Substitutions in an antibody Fv against a DUF2187 protein

The target was a DUF2187 domain-containing protein from Secundilactobacillus, possibly just one domain of it. The modelled site was mostly beta strand, with some helix and loop residues.

Target: MNIGDEVSFKLDGESFTGFIDKAYQNSYMVTFKADNPEIVDKYHDRVVINNKKLTLIKAAPQPEVDPEADDSSEDEEK

Starting Fv: VH: QVQLVQSGAEVKKPGASVKVSCKAFGYTFTGYFIHWVRQAPGQGLEWVGWIDPYNDVTNYAQKFQGRVTMTRDTSISTAYMELSRLRSDDTAVYYCARTNLLDEAMDIWGQGTMVTVSS VL: DIQMTQSPSSVSASVGDRVTIACRASESVWSYLNWYQQRPGKAPQLLIYAASKLQSGVPSRFSGSGSGTDFTLTINSLQPEDFATYYCQQTYGAEPTFGGGTKLEIK

Predicted complex (target, then binder):
């Protein structure tokens, strides 16, 4: 998974979608929008989720013309 | 009156473990990360790791990987750092600090916990 | 791992002076750069975040500037309470790292 990917995840049993904003060793920061006031009050507009609890929905577009950028597609995480 | 209050000073032998607590007051504990930062006597600041208290996700400095464990108990708004296999060069003041997710600035710090490791 | 280098390591100045402290990152951290003040025997306190934004309650004589790799903390009209050690910190990388600190001594 890469920055800009659209992902799904759960918070308190409720499902959300959002976009990966930052990578950590075993987790990602995901920006998202919620309508539930309790969720908004608790999380605002972002959350850190373990990689294994994220599901890829849509990969971010990748630049075609930069083959030396080795960071763009090499995650082996299932 | 937002604050973080840490457990008291500890004296340990080499090879032992220490567990420091950090209790949050005056804000929603699960809404902020808790970082741990240490400072050896006369030295600078060294980042140890963070925990997201909401979902129990952690991120540790490479130097401490395998020796540090960060946990929390949301029912009492308390974060913990446990450091194992202590050495004399682990002697330091250990601070907890919170960050928000927007600017990642450590805007509230605990008072620090002195951990002394001596033979 | 992004290394942060502060200079000078110490500075001695008089009340009323203008003091500048430099911080350099080993690679670009954009504007993800914070400054902290640590008075002797106390925990650090946030002064500046996002390179140039003043934390609430911090006197306006403190200012931050820079982006990328080179950053500056400036104290205009130094006061006696500004006797402290100052640390920069980057938060761009997965491991936030601090500069080595600058000790400010009031002459």
């Amino acid at each position: 998974m890469n920055i800009g990917d659209e992902v799904s995840f759960k918070l308190d049993g409720e499902s959300f979608t959002g976009f990966i904003d930052k990578a950590y060793q075993n987790s990602y920061m995901v920006t998202f929008k919620a309508d539930n006031p309790e969720i908004v009050d608790k999380y605002h507009d972002r959350v850190v989720i373990n990689n294994k609890k994220l599901t890829l929905i849509k990969a971010a577009p990748q630049p075609e013309v930069d083959p030396e950028a080795d960071d763009s597609s090499e995650d082996e995480e299932k | 009156q937002v604050q973080l209050v840490q457990s008291g000073a500890e004296v340990k032998k080499p090879g032992a473990s220490v567990k420091v607590s950090c209790k949050a007051f005056g804000y929603t504990f699960t809404g902020y990360f808790i970082h741990w930062v240490r400072q050896a006597p006369g030295q600078g600041l060294e980042w140890v790791g963070w925990i997201d208290p909401y979902n129990d996700v952690t991120n540790y400095a490479q130097k401490f990987q395998g020796r540090v464990t960060m946990t929390r108990d949301t029912s009492i708004s308390t974060a913990y750092m446990e450091l194992s296999r202590l050495r004399s060069d682990d002697t330091a003041v250990y601070y907890c600090a919170r960050t928000n997710l927007l600017d990642e600035a450590m805007d509230i710090w605990g008072q620090g916990t002195m951990v002394t490791v001596s033979s | 791992d992004i290394q942060m280098t502060q200079s000078p390591s110490s500075v001695s100045a008089s009340v009323g002076d203008r003091v500048t402290i430099a911080c350099r990152a080993s690679e670009s951290v954009w504007s993800y750069l914070n400054w902290y003040q640590q008075r002797p025997g106390k925990a650090p306190q946030l002064l500046i975040y996002a390179a140039s934004k003043l934390q609430s309650g911090v006197p306006s004589r403190f200012s931050g500037s820079g982006s990328g790799t080179d950053f500056t903390l400036t104290i205009n009209s130094l006061q006696p309470e500004d006797f402290a050690t100052y640390y920069c910190q980057q938060t761009y990388g997965a491991e936030p790292t601090f500069g080595g600190g600058t000790k400010l001594e009031i002459k």

The structures and binding effects here, however plausible, were computed rather than measured. H: and L: mark the binder's heavy and light chains, and target residues have no prefix. Numbering is sequential along each chain.

The first design put H:L101Y into CDR-H3. The starting Fv had no reliable pose, so the leucine's partners were unknown. Judged against the start, the predicted hold on the target was looser. The tyrosine variant could not be placed either, leaving the loss unexplained.

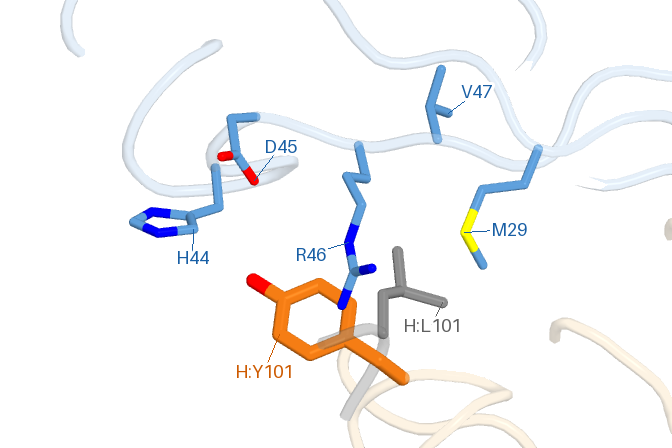
H:L101Y with target M29, H44 and R46, showing the old side chain in gray, the new in orange and target residues in blue. Only one of the repeated predictions is pictured each time, with dashes for its possible hydrogen bonds; the text follows the consensus of the predictions, so the two can differ.

H:E104V replaced an acid in the same loop, again with no known partners. Relative to the start, it seemed to disfavor complex formation. The pose stayed uncertain, though the result suggested a use for the carboxylate.

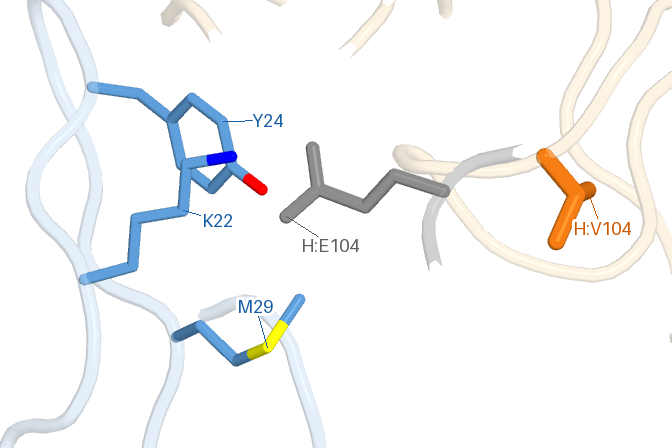
H:E104V with target K22, Y24 and M29.

H:L102S exchanged another unplaced CDR-H3 leucine for a small polar residue. It likely made the Fv neither tighter nor looser. No dependable contacts emerged, and the start remained the working design.

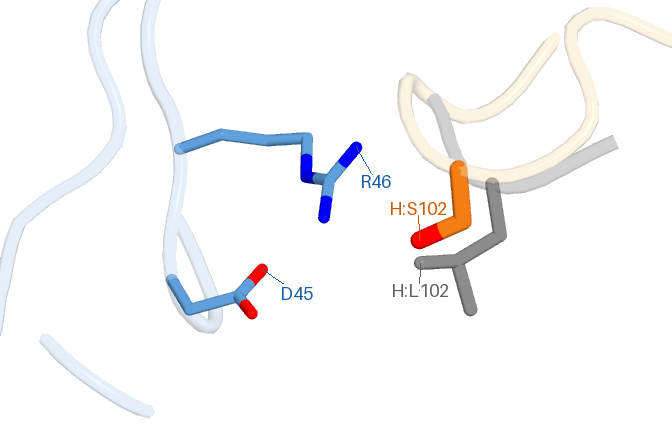
H:L102S with target D45 and R46.

H:Y54R replaced a CDR-H2 tyrosine whose contacts were also unknown. Afterward the predicted affinity was higher, and this became the working design. In a now well-defined pose, arginine hydrogen-bonded to the backbone of Y43 and R46 and lay against Y43 and V47. Its flexible side chain probably reached carbonyls that tyrosine could not.

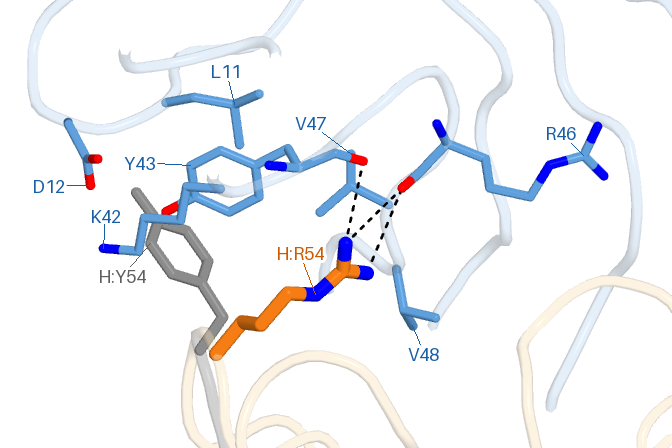
H:Y54R with target Y43, R46 and V47.

Next came H:A105G, at a CDR-H3 alanine with no consistent target contact. The computed verdict was an impaired binder. The pose became uncertain again, perhaps because glycine made the loop more flexible.

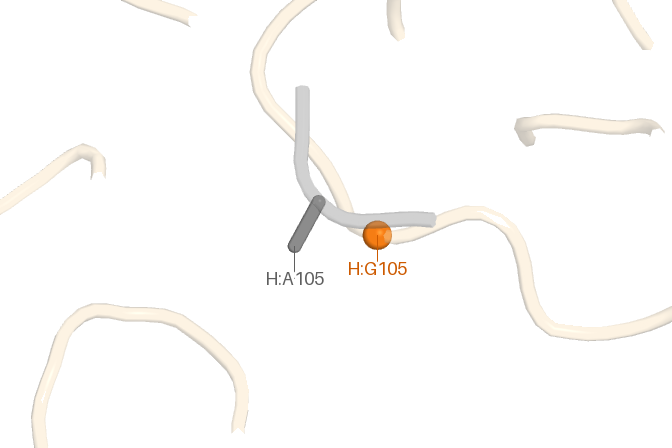
H:A105G, with no target residue near enough to draw.

H:N59H and H:L101E together changed an asparagine resting on Y24 and a leucine lying against M29 and R46. Here the pair sharply lowered predicted binding. No reliable pose remained. Glutamate may have suited the methionine and the arginine's aliphatic stem poorly, but the histidine could have shared the blame.

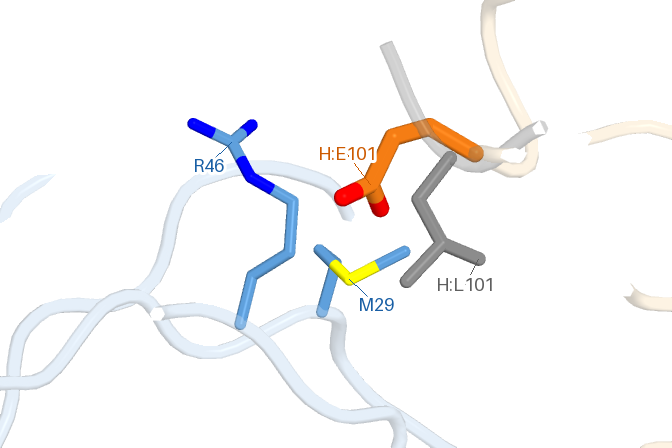
H:L101E laid onto the earlier pose, with target M29 and R46.

H:R54M with H:V57D replaced the backbone-bonding arginine and a valine that touched V48 and N50. Against the working design, the modelled hold was far looser. The Fv could no longer be placed with confidence. Methionine lacks arginine's side-chain donors, and aspartate would put charge beside hydrophobic V48, so either could have hurt.

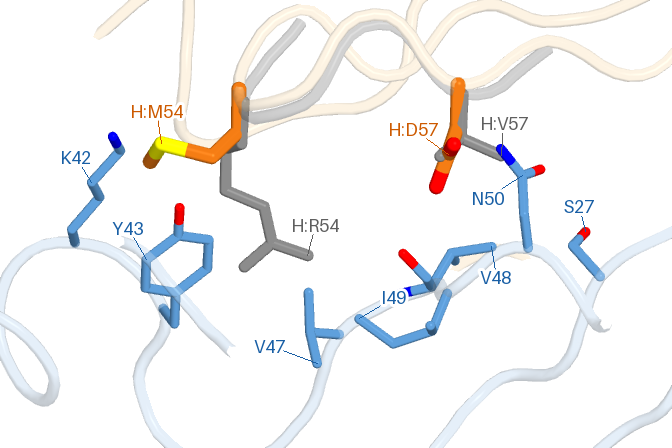
H:R54M and H:V57D laid onto the earlier pose, with target Y43, V48 and N50.

H:G31D added a side chain in CDR-H1, where glycine had made no lasting contact. It seemed to favor complex formation and joined H:R54 in the working design. The aspartate hydrogen-bonded to H44, plausibly giving that histidine an acceptor it had lacked.

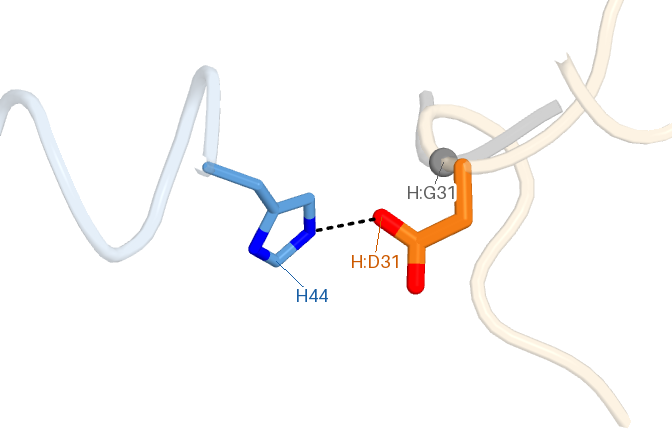
H:G31D with target H44.

H:D31Y and H:N59D replaced that H44 partner and an asparagine that now only grazed Y24 and Q25. They likely made a looser binder than the working design. Tyrosine leaned on H44 without a hydrogen bond. H:D59 contacted Q25 and bonded to its backbone, while the H:Y60 backbone and L:A94 also engaged Q25. Those gains apparently did not offset losing the H44 bond, though neither substitution was isolated.

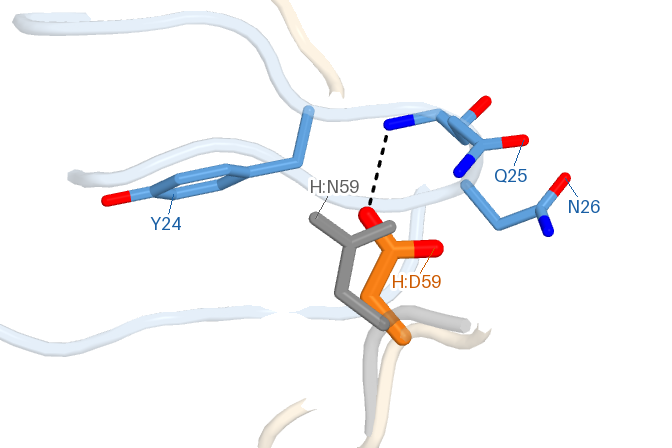
H:N59D with target Y24, Q25 and N26.

H:N55L removed a CDR-H2 asparagine that hydrogen-bonded to the V48 backbone. Afterward the computed affinity was about the same, so the working design stood. Leucine only brushed L11, Y43, V47, V48 and I49. H:R54 traded its Y43 backbone bond for one to K42, H:N59 settled against Y24, and the L:G93 backbone bonded to K22. Gains and losses presumably cancelled.

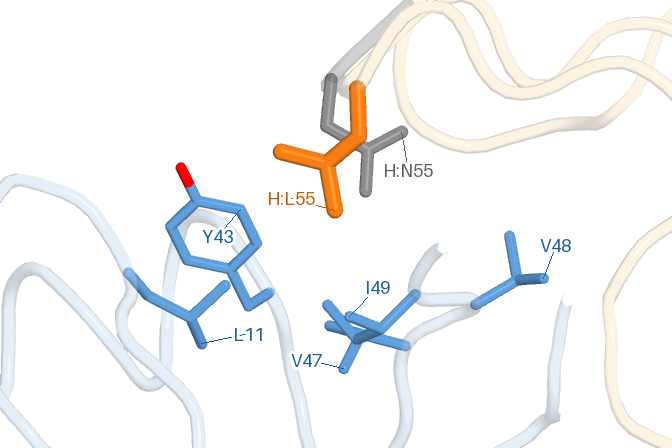
H:N55L with target L11, Y43, V47, V48 and I49.

Then came H:F33V with H:R54L. The CDR-H1 phenylalanine had covered M29 and V48, and the arginine had bonded to the Y43 and R46 backbone. The predicted verdict was a roughly equivalent binder, and neither was kept. In a shifted pose, valine made no stable contact, H:L54 lay against K42 and Y43, H:Q65 bonded to Q25 and H:L101 reached V48. That rearrangement may have compensated for the losses.

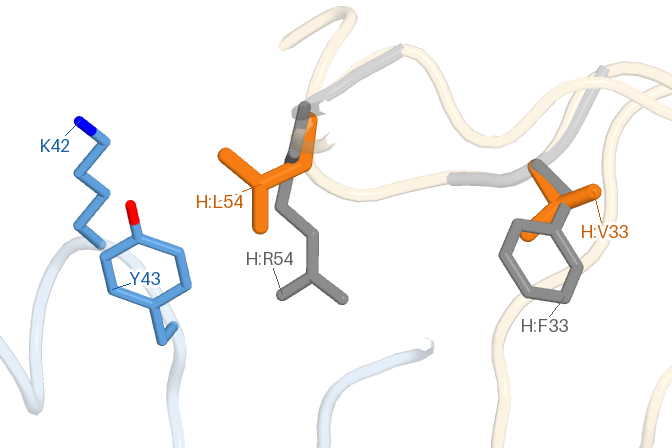
H:F33V and H:R54L with target K42 and Y43, the old binder laid onto the new pose.

H:R54Q and H:N55I changed the neighbors that bonded to the backbone at Y43, R46 and V48. Here they greatly lowered modelled binding. With no trustworthy pose, the cause was unclear, although beta-branched isoleucine might have strained the loop.

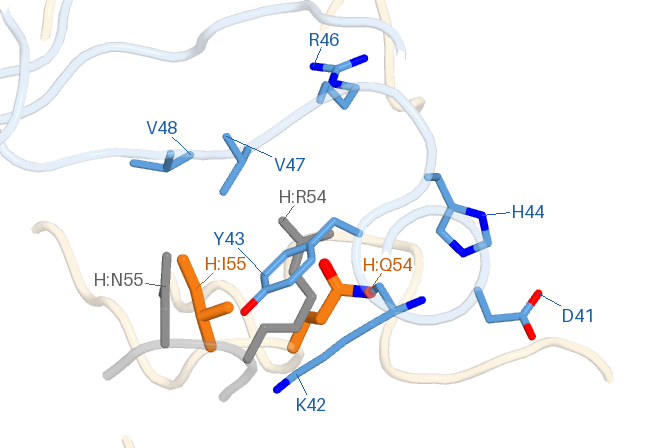
H:R54Q and H:N55I with target Y43, R46 and V48.

H:D31K reversed the charge of the residue bonded to H44. Judged against the working design, its predicted hold was looser. Lysine scarcely met H44, probably because its amine could not accept a hydrogen bond as aspartate could.

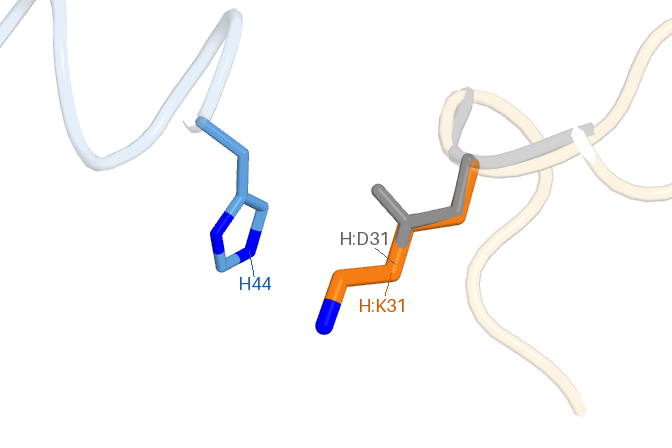
H:D31K with target H44, the old binder laid onto the new pose.

H:R54N and H:N55L again replaced the residues bonded to the Y43, R46 and V48 backbone. Relative to the working design, they seemed to favor complex formation, and both were carried forward. H:N54 bonded to the K42 backbone and touched Y43, H:L55 nestled against L11, Y43 and V47, and H:D31 added packing against H44. Since H:N55L alone had been neutral, the shorter residue at H:54 may have let leucine settle into that hydrophobic patch.

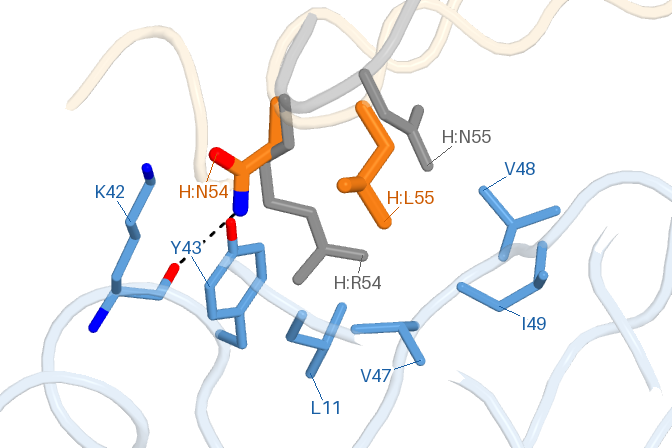
H:R54N and H:N55L with target L11, K42, Y43 and V47, the old binder laid onto the new pose.

H:D31T replaced the aspartate that now both bonded to and rested on H44. It likely made a far looser binder than the working design. Threonine held no steady contact, and the pose moved. H:L101 gained V48, but H:F33 lost M29, H:D52 lost V48 and H:N54 lost its K42 bond, suggesting that aspartate had helped position the wider interface.

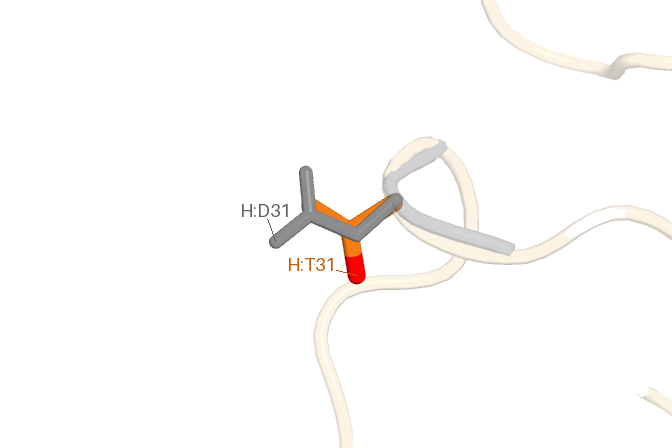
H:D31T, the old binder laid onto the new pose, with no target residue near enough to draw.

L:K53N changed a CDR-L2 lysine with no persistent target contact. Afterward the expected affinity was about the same, and the lysine stayed. Asparagine found no steady partner either, which probably explained the indifference.

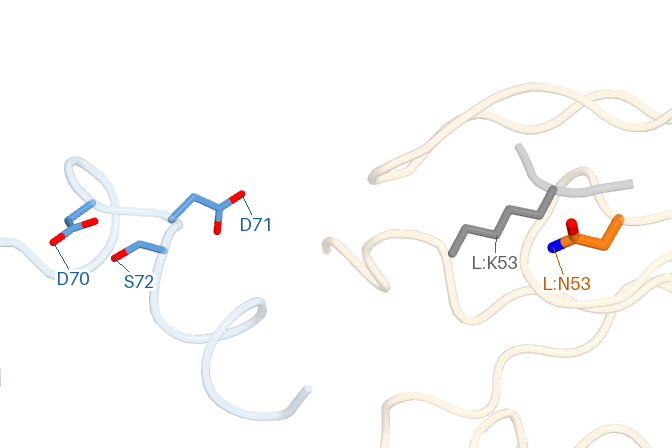
L:K53N with target D70, D71 and S72.

Another design combined H:D31T and H:L55K, replacing the H44 partner and the leucine on L11, Y43 and V47. The computed verdict was a severely impaired binder. Its pose was unresolved. Lysine would be expected to suit that hydrophobic patch poorly, but H:D31T alone had already caused a large drop.

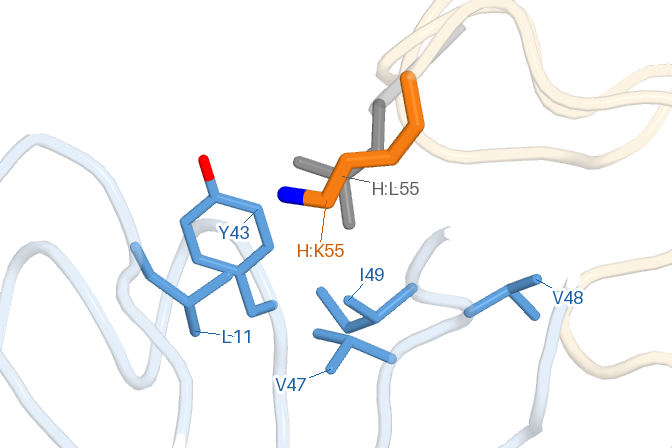
H:L55K with target L11, Y43 and V47.

H:W50T with L:S31K replaced a CDR-H2 tryptophan spanning Y24 and V48 and a CDR-L1 serine without a regular partner. Here the pair lowered predicted binding steeply. No dependable pose survived. Losing the broad indole surface was the likelier cause, though the substitutions were not separated.

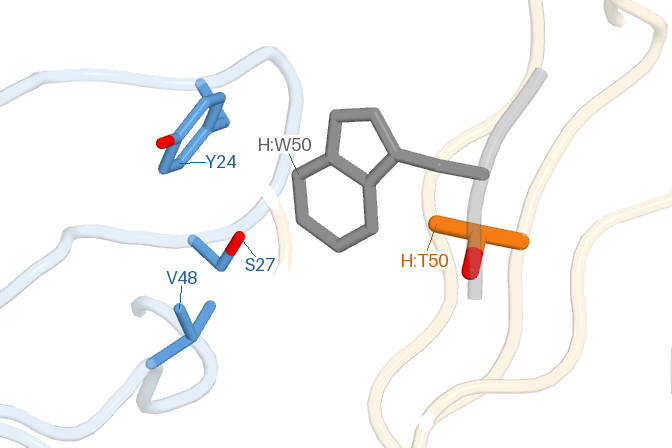
H:W50T with target Y24, S27 and V48.

The best design overall carried H:G31D, H:Y54N and H:N55L. It was predicted to bind far better than the start, with a confidently modelled interface.

Final Fv: VH: QVQLVQSGAEVKKPGASVKVSCKAFGYTFTDYFIHWVRQAPGQGLEWVGWIDPNLDVTNYAQKFQGRVTMTRDTSISTAYMELSRLRSDDTAVYYCARTNLLDEAMDIWGQGTMVTVSS VL: DIQMTQSPSSVSASVGDRVTIACRASESVWSYLNWYQQRPGKAPQLLIYAASKLQSGVPSRFSGSGSGTDFTLTINSLQPEDFATYYCQQTYGAEPTFGGGTKLEIK

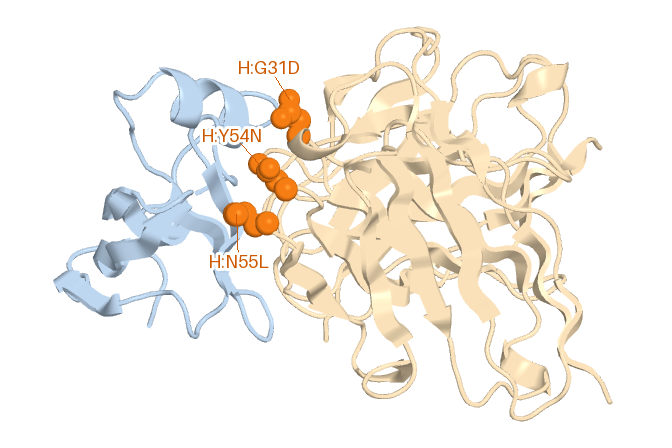
The final complex, with the target pale blue, the binder pale orange and side chains that differ from the start as orange spheres.

For this target, the predictions favored a largely hydrophobic heavy-chain surface. H:F33, H:W50 and H:V57 gathered around V48, H:L101 covered M29 and R46, and H:L55 met L11, Y43 and V47. That leucine paid off when paired with asparagine at H:54, a short donor to the K42 backbone. The other favored polar groups were aspartate at H:31 for H44 and glutamate at H:104, which in the final model formed a salt bridge with K22 and bonded to Y24. The light chain added backbone bonds to K22 from L:T91 and L:G93, and aromatic contacts with P67 and D71 from L:W30 and L:Y32.

The predictions tolerated H:L102S and L:K53N but argued against lysine or threonine at H:31, tyrosine at H:101, valine at H:104 and glycine at H:105. On the weaker evidence of paired substitutions, they also favored keeping H:50 large and keeping charge off H:55, H:57 and H:101.